Engineer: A tyrosine on a target strand, surrounded by arginines, marks this site on a YlxR domain-containing protein from Actinomycetes. The target sequence is: MRITVVEGVCAPDPRGSLPGRGAYLHPEPACLDLAVRRRAFPRAFRLQGTLDTQALREWVEARADSAAAS

The starting design, a 90-residue minibinder, is: PSFVDKILDKIDKKYGKKGNIETVLPLNPDKYIDSLVEDVAKYKRPNRLIVVIAEDEESGKRLAEKLVKKLPVKVIVISEKKKSVYVFKN

Predicted complex (target, then binder):
């Protein structure tokens, strides 16, 4: 999954069409947890400070819930 | 600054104005390396420089080898454990 940043907020880019730098990771909660713990997004985007990953986490978790539903 | 941060700064200085730096984060790569390769290949973005930040050198190299087989890209693998940098291109 491609991820972009807008004004300090990490956002999912499922179509891969958003401008700017991208980061790629597998869209699983465990992978997102490791990325946040390792500060991978500030590194990838070359930004200082902590980035807001809440919307990205909600997207990843909704995907996992939908896969488990039925 | 860490070794990875020093290398990323050099990459950003050299390539950041010219192109589309895209970073791949192979977290739990033994399970997800092929899905990551497919995700990068799925998005047809021109003139990409791919940067792989790898804890495990061999998994990072394997990812880079698969990427250059599928795409006309340069891939730079940064290994934190080995404090080394590998360049892959087709």
């Amino acid at each position: 999954m491609r991820i972009t940043v807008v004004e300090g907020v990490c956002a999912p880019d499922p179509r891969g069409s958003l401008p700017g730098r991208g980061a790629y990771l597998h869209p699983e909660p465990a992978c997102l947890d490791l990325a946040v713990r390792r500060r991978a997004f500030p590194r990838a985007f070359r930004l200082q400070g902590t980035l807001d990953t809440q919307a990205l986490r909600e997207w990843v978790e909704a995907r996992a819930d939908s896969a488990a539903a039925s | 600054p860490s070794f990875v941060d020093k290398i990323l700064d050099k990459i950003d200085k050299k390539y950041g104005k010219k192109g589309n730096i895209e970073t791949v984060l192979p977290l739990n790569p033994d399970k997800y390396i092929d899905s990551l390769v497919e995700d990068v290949a799925k998005y047809k973005r021109p003139n990409r420089l791919i940067v792989v930040i790898a804890e495990d050198e061999e998994s990072g190299k394997r990812l880079a080898e698969k990427l250059v087989k599928k795409l006309p890209v340069k891939v730079i693998v940064i290994s934190e454990k080995k404090k080394s940098v590998y360049v892959f291109k087709n």

How do they meet?

Analyst: The binder's first strand pairs with the target strand carrying that tyrosine, Tyr24. Its first helix faces target Arg21, Arg43 and Arg46, and its second lies over target Tyr24, Leu25 and His26. All structures and binding effects here are computed estimates, which only experiments could confirm.

Engineer: What do the binder substitutions T23I and P29N do?

Analyst: Predicted affinity increases, and this candidate becomes the working design. Ile23 keeps threonine's backbone hydrogen bonds to target Gly22 and Tyr24 and its contact with Ala44, while also reaching Arg21 and Ala23. A larger nonpolar branch plausibly fills this spot better. Loop position 29 stays off the target, but its contribution cannot be separated.

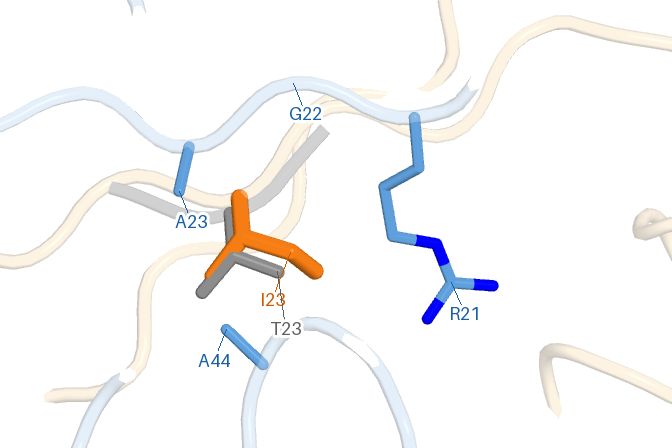
T23I beside target Arg21, Gly22, Ala23 and Ala44, with the old side chain gray, the new one orange and target residues blue. Throughout, dashed lines are the polar contacts of just the one model drawn; some don't hold up in repeat predictions, and the text doesn't count them.

Engineer: And R45A?

Analyst: The modelled interface deteriorates, so Arg45 stays. Although this binder loop residue sits near the like charge of target Arg2, it rests against that side chain and hydrogen-bonds to the backbone of target Gly16 and Leu18. Alanine does neither, suggesting that those contacts outweigh the repulsion.

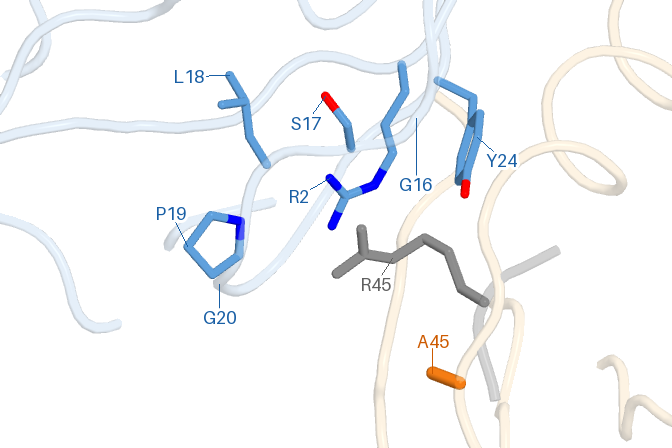
R45A near target Arg2, Gly16 and Leu18.

Engineer: How about E22R, L25Y and E80V together?

Analyst: They are predicted to be severely damaging and are dropped. No reliable bound arrangement emerges, so only the old contacts can be described. Binder Glu22 and Glu80 form salt bridges with target Arg2 and Arg43 respectively, and binder Leu25 nestles against target Ala40 and Phe41. Losing acids opposite arginines is a plausible cause, but blame cannot be assigned.

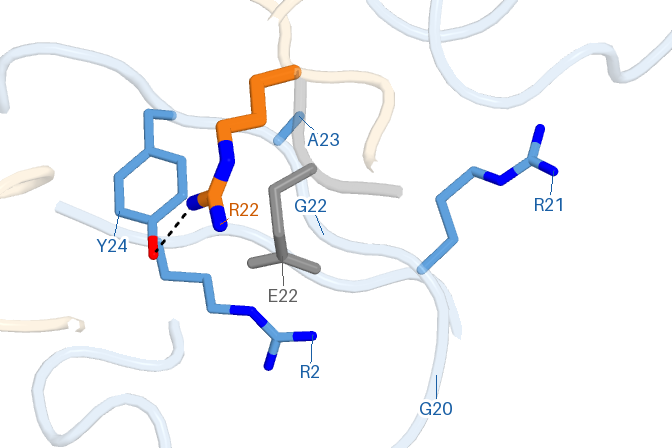
E22R near target Arg2, Gly22 and Tyr24.

Engineer: What happens with L25W alone?

Analyst: Predicted affinity decreases, and leucine is retained. Tryptophan preserves the strand's backbone bond to target Tyr24 and still meets Ala40, but trades Phe41 for Arg43. Binder Leu8 also loses contact with that arginine. The ring seems too bulky to sit where leucine does.

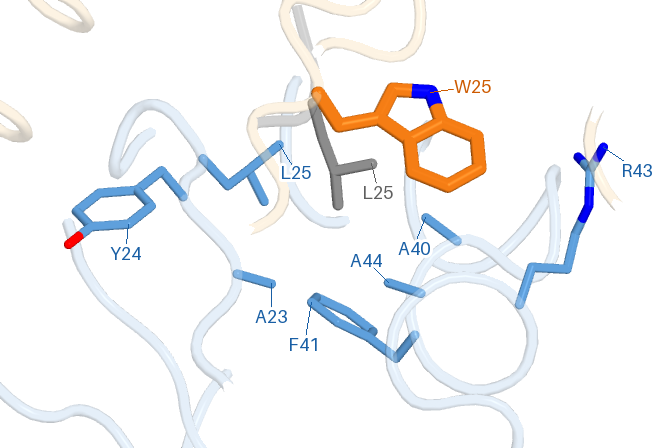
L25W among target Ala40, Phe41 and Arg43.

Engineer: Where do P1Q, I7L and E80D lead?

Analyst: The modelled interface improves, and all three carry forward. Gln1, at the binder's tip, only grazes target Arg46, and helix position 7 remains away from the target. The shorter Asp80 actually gives up the salt bridge to target Arg43. These contacts do not explain the gain.

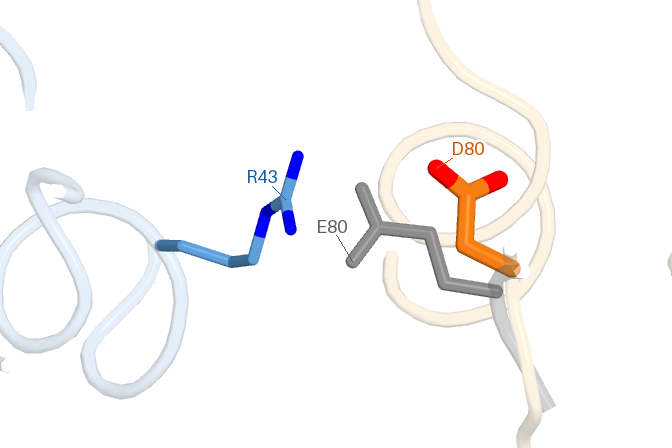
E80D near target Arg43.

Engineer: What about L8F, in the first helix?

Analyst: Predicted affinity decreases sharply, so it is rejected. Binder Leu8 lies against target Arg43 and Arg46, whereas phenylalanine contacts Ala44 instead. Binder Asp5 also loses its salt bridge and backbone hydrogen bond to Arg46. Leucine probably fits along the arginines' nonpolar stems in a way the rigid ring cannot.

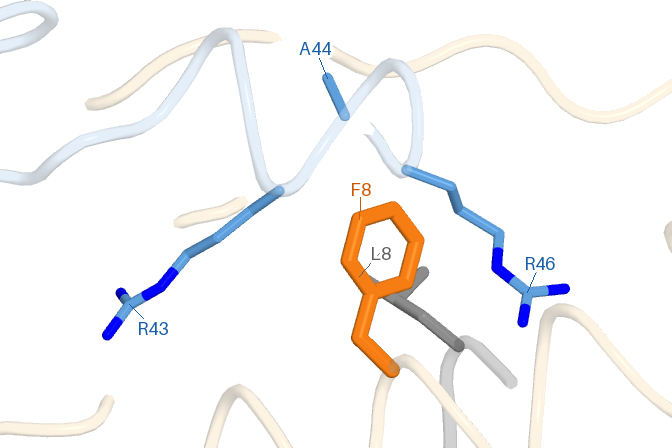
L8F beside target Arg43, Ala44 and Arg46.

Engineer: How do Q1D, E22D and R48L fare?

Analyst: The combination is predicted to be damaging and is set aside. Binder Asp22 retains glutamate's interactions with target Arg2, Gly22 and Tyr24. Asp1 loses a faint contact with target Arg46, and Leu48, on the second strand, loses one with Tyr24. Such small changes identify no clear culprit.

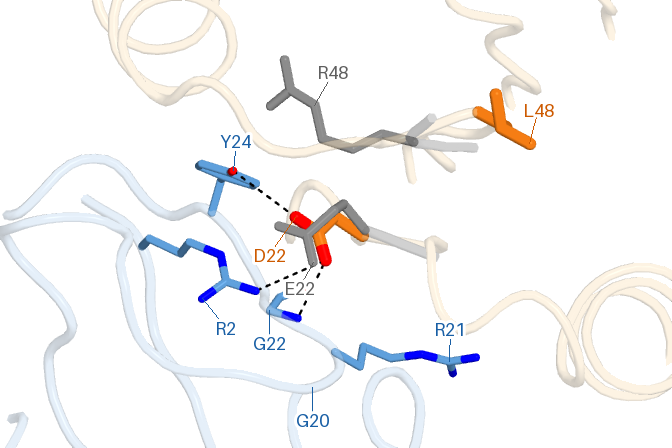
E22D and R48L near target Arg2, Gly22 and Tyr24.

Engineer: And V51I, on that second strand?

Analyst: It is predicted to be tolerated, with essentially no change, and the working design keeps valine. Neither side chain engages the target. A salt bridge appears between binder Asp80 and target Arg43, without evident benefit.

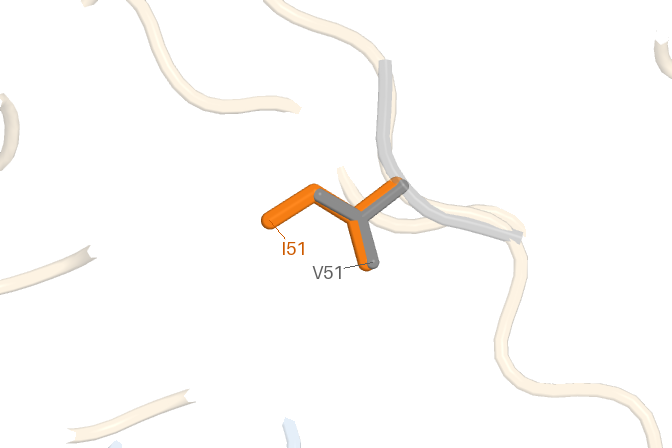
V51I, with no target residue close enough to draw.

Engineer: What does L25F give?

Analyst: The modelled interface deteriorates, so leucine stays again. Phenylalanine keeps the backbone bond to target Tyr24 and the contact with Ala40, but touches Ala44 in place of Phe41. Both rings tried alone here lose Phe41, which suggests that shape matters more than hydrophobic bulk.

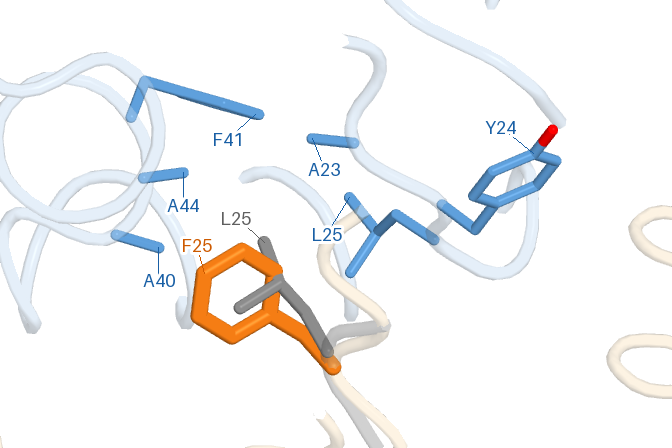
L25F among target Ala40, Phe41 and Ala44.

Engineer: How about G19V with P26L?

Analyst: The pair is predicted to be advantageous and joins the working design. Neither binder position holds a lasting target contact, before or after. Elsewhere, binder Asp12 gains a salt bridge to target Arg46, and binder Ile21 and Arg48 gain hydrogen bonds to target Arg21 and Tyr24 respectively. The substitutions flank the pairing segment and may help position it, though their effects are inseparable.

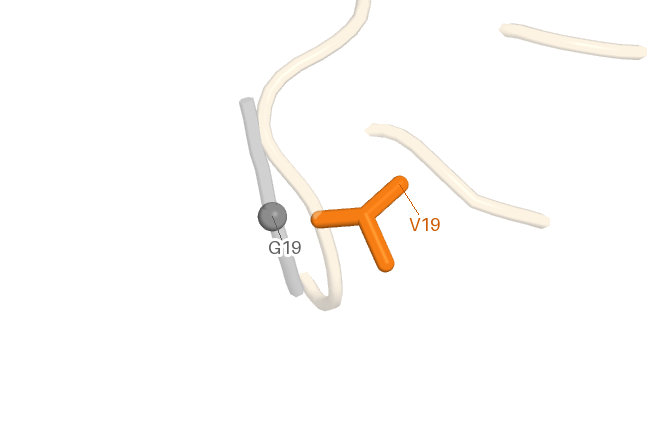
G19V, with no target residue near enough to show.

Engineer: What follows from D5R and V24M?

Analyst: Predicted affinity decreases greatly, and both are discarded. Binder Asp5 forms salt bridges with target Arg43 and Arg46, while arginine merely leans on Arg43. Binder Met24 touches target Tyr24 as valine does. Putting a positive charge among arginines is the likelier problem, although methionine may contribute.

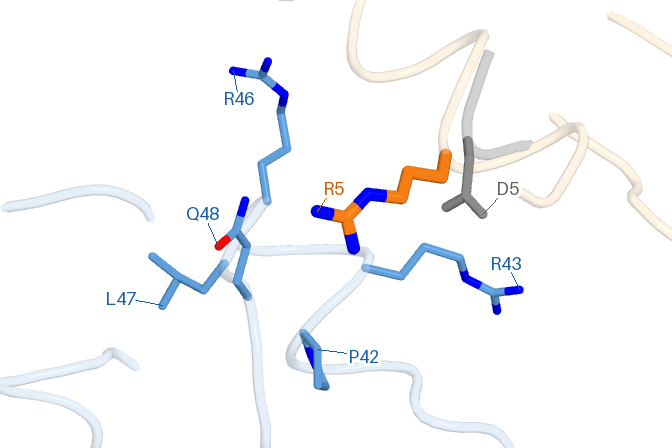
D5R facing target Arg43 and Arg46.

Engineer: And I21Q with D39L?

Analyst: The modelled interface deteriorates, and neither is kept. Binder Ile21 rests on target Arg21 and makes a backbone hydrogen bond with it, but glutamine only brushes that region. In the second helix, Leu39 swaps aspartate's hydrogen bond to the target Met1 backbone for nonpolar contact with Met1 and Tyr24. Either loss could matter.

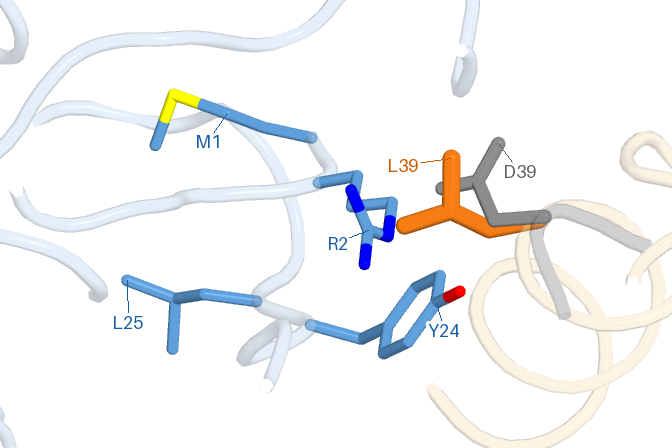
D39L near target Met1 and Tyr24.

Engineer: What does K44P do?

Analyst: Predicted affinity increases, so Pro44 carries forward. Neither residue at this binder loop position engages the target, but the neighbours rearrange. Binder Lys42 takes over from Tyr43 in hydrogen-bonding to the target Pro14 backbone, and binder Asp39 settles against target Met1 and Tyr24. Proline may stiffen the loop in a useful shape.

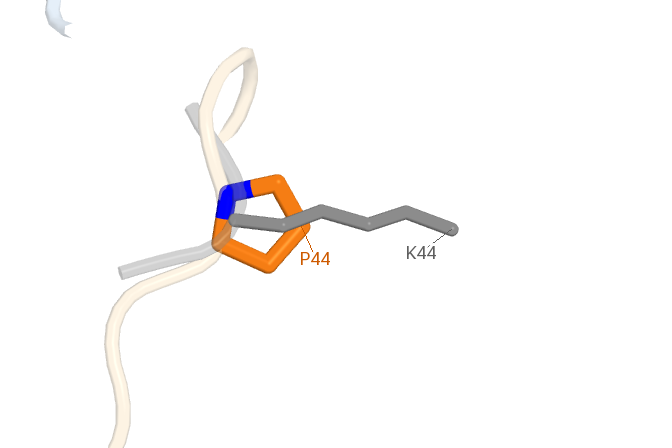
K44P, with no target residue within drawing range.

Engineer: How do V24W and K42Y compare?

Analyst: They are predicted to be heavily damaging and are dropped. Binder Trp24 still touches target Tyr24, but Tyr42 forfeits lysine's bond to target Pro14 and its contact with Arg15. Binder Ile21 also lets go of target Arg21. Crowding along the strand, the lost loop contacts, or both could be responsible.

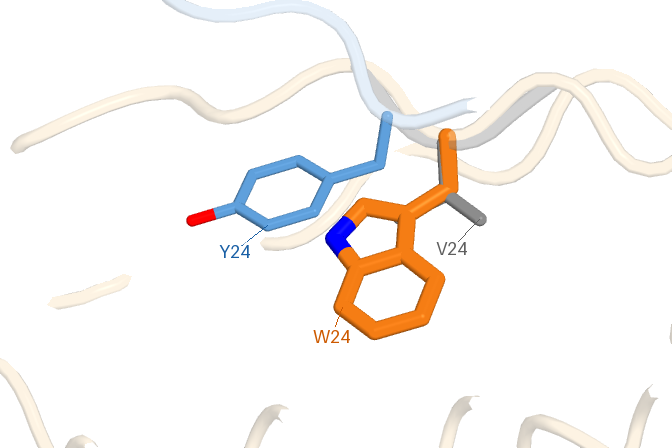
V24W beside target Tyr24.

Engineer: What about E22K with I23E?

Analyst: The modelled interface deteriorates badly, leaving the working design as it is. The binder strand slips by one residue. Its Glu23 assumes Glu22's salt bridge with target Arg2, and its Val24 inherits Ile23's backbone pairing. Lys22 ends up near the like charges of target Arg21 and Arg46. The strand apparently shifts to keep an acid at Arg2, sacrificing isoleucine's nonpolar fit.

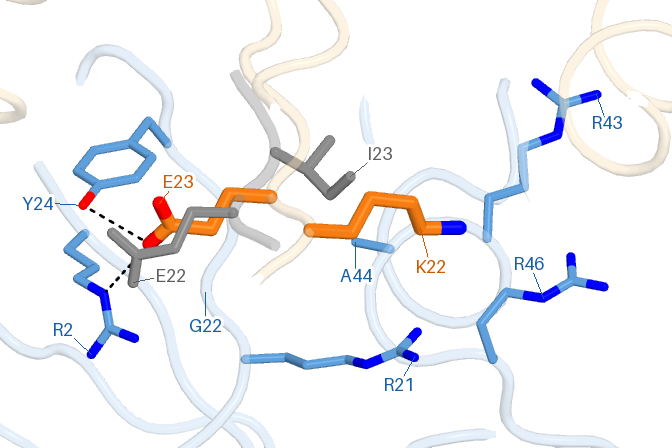
I23E and E22K near target Arg2, Arg21, Tyr24 and Arg46.

Engineer: And V40L, in the second helix?

Analyst: Predicted affinity is about unchanged, so valine remains. Both side chains contact target Tyr24. With leucine, binder Glu22 loses its hydrogen bond to that ring and binder Val24 loses touch with it, while binder Tyr43 gains target Arg15. The extra bulk seems to redistribute contacts without net gain.

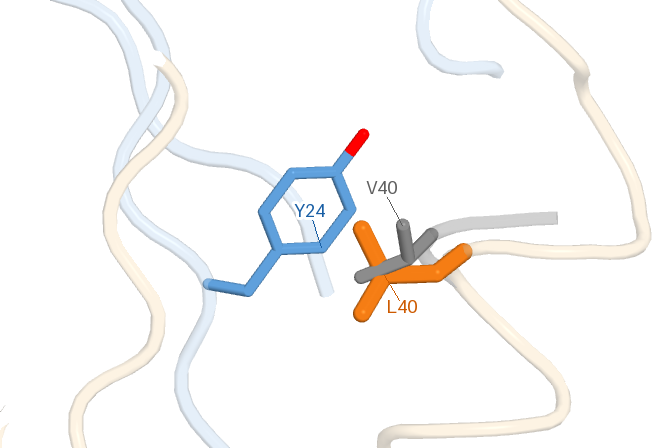
V40L beside target Tyr24.

Engineer: What happens with E22Y?

Analyst: Predicted affinity decreases steeply, and glutamate is kept. Tyrosine lies against target Gly22 and Tyr24 but loses the hydrogen bonds to them and the salt bridge to Arg2. The binder's first helix also loses salt bridges to target Arg21 and Arg46. This lone substitution suggests that packing cannot replace the acid here.

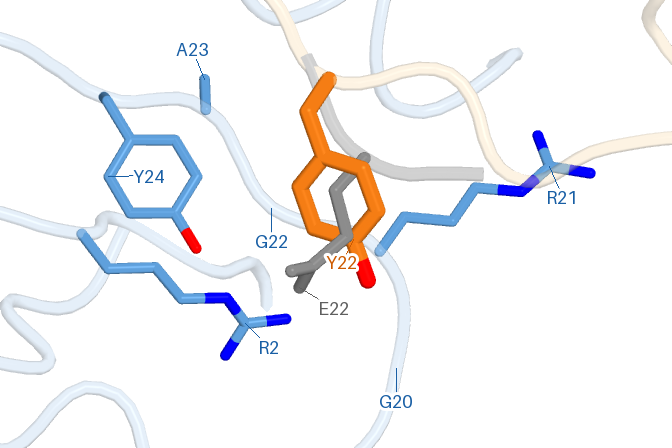
E22Y near target Arg2, Gly22 and Tyr24.

Engineer: How do I21W, L25P and Y32F turn out?

Analyst: The set is predicted to be very damaging and is rejected. Binder Pro25, lacking an amide hydrogen, loses the backbone bond to target Tyr24, along with the Phe41 contact. Trp21 still touches target Arg21 but loses its backbone bond there, while Phe32 preserves tyrosine's contacts with target His26 and Cys31. Disrupted strand pairing is the likely cause, though no substitution is isolated.

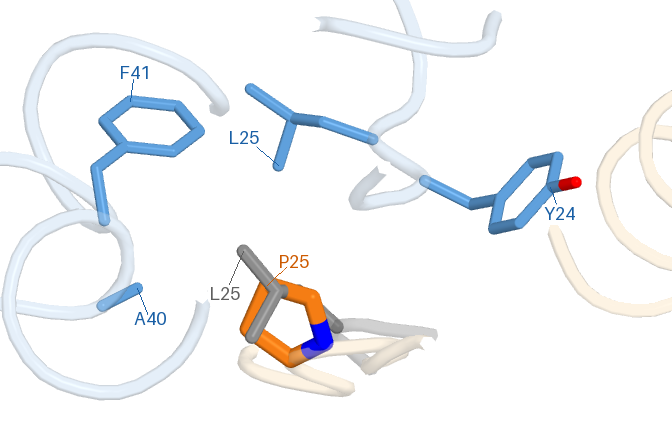
L25P near target Tyr24, Ala40 and Phe41.

Engineer: Which design comes out best overall?

Analyst: The one carrying P1Q, I7L, G19V, T23I, P26L, P29N, K44P and E80D. Its predicted affinity is far above the start's, and its interface is modelled with confidence. Its sequence is: QSFVDKLLDKIDKKYGKKVNIEIVLLLNNDKYIDSLVEDVAKYPRPNRLIVVIAEDEESGKRLAEKLVKKLPVKVIVISDKKKSVYVFKN

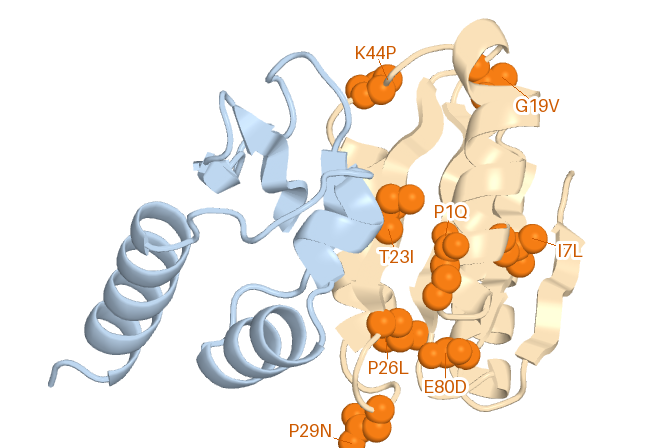
The whole final complex, with the target pale blue, the binder pale orange and side chains that differ from the start as orange spheres.

Engineer: So what does this target want from a binder?

Analyst: The predictions favor a strand paired in register with target Gly22 and Tyr24. On the binder, that means an acid at 22 facing target Arg2, leucine at 25 against target Ala40 and Phe41, and, on less direct evidence, isoleucines at 21 and 23. The favored first helix offers Asp5, Asp9 and Asp12 to the target's arginines, with Leu8 lying along Arg43 and Arg46.

Modest nonpolar side chains at binder positions 24, 36 and 40 cover target Tyr24. Binder Lys42 and Arg45 hydrogen-bond to the backbone of the target loop from Pro14 to Leu18, perhaps helped by binder Pro44. The predictions disfavor aromatic rings at binder positions 8, 22 and 25, and trimming Arg45 to alanine. Judging from combined substitutions, they also argue against positive charge at 5 or 22 and proline at 25.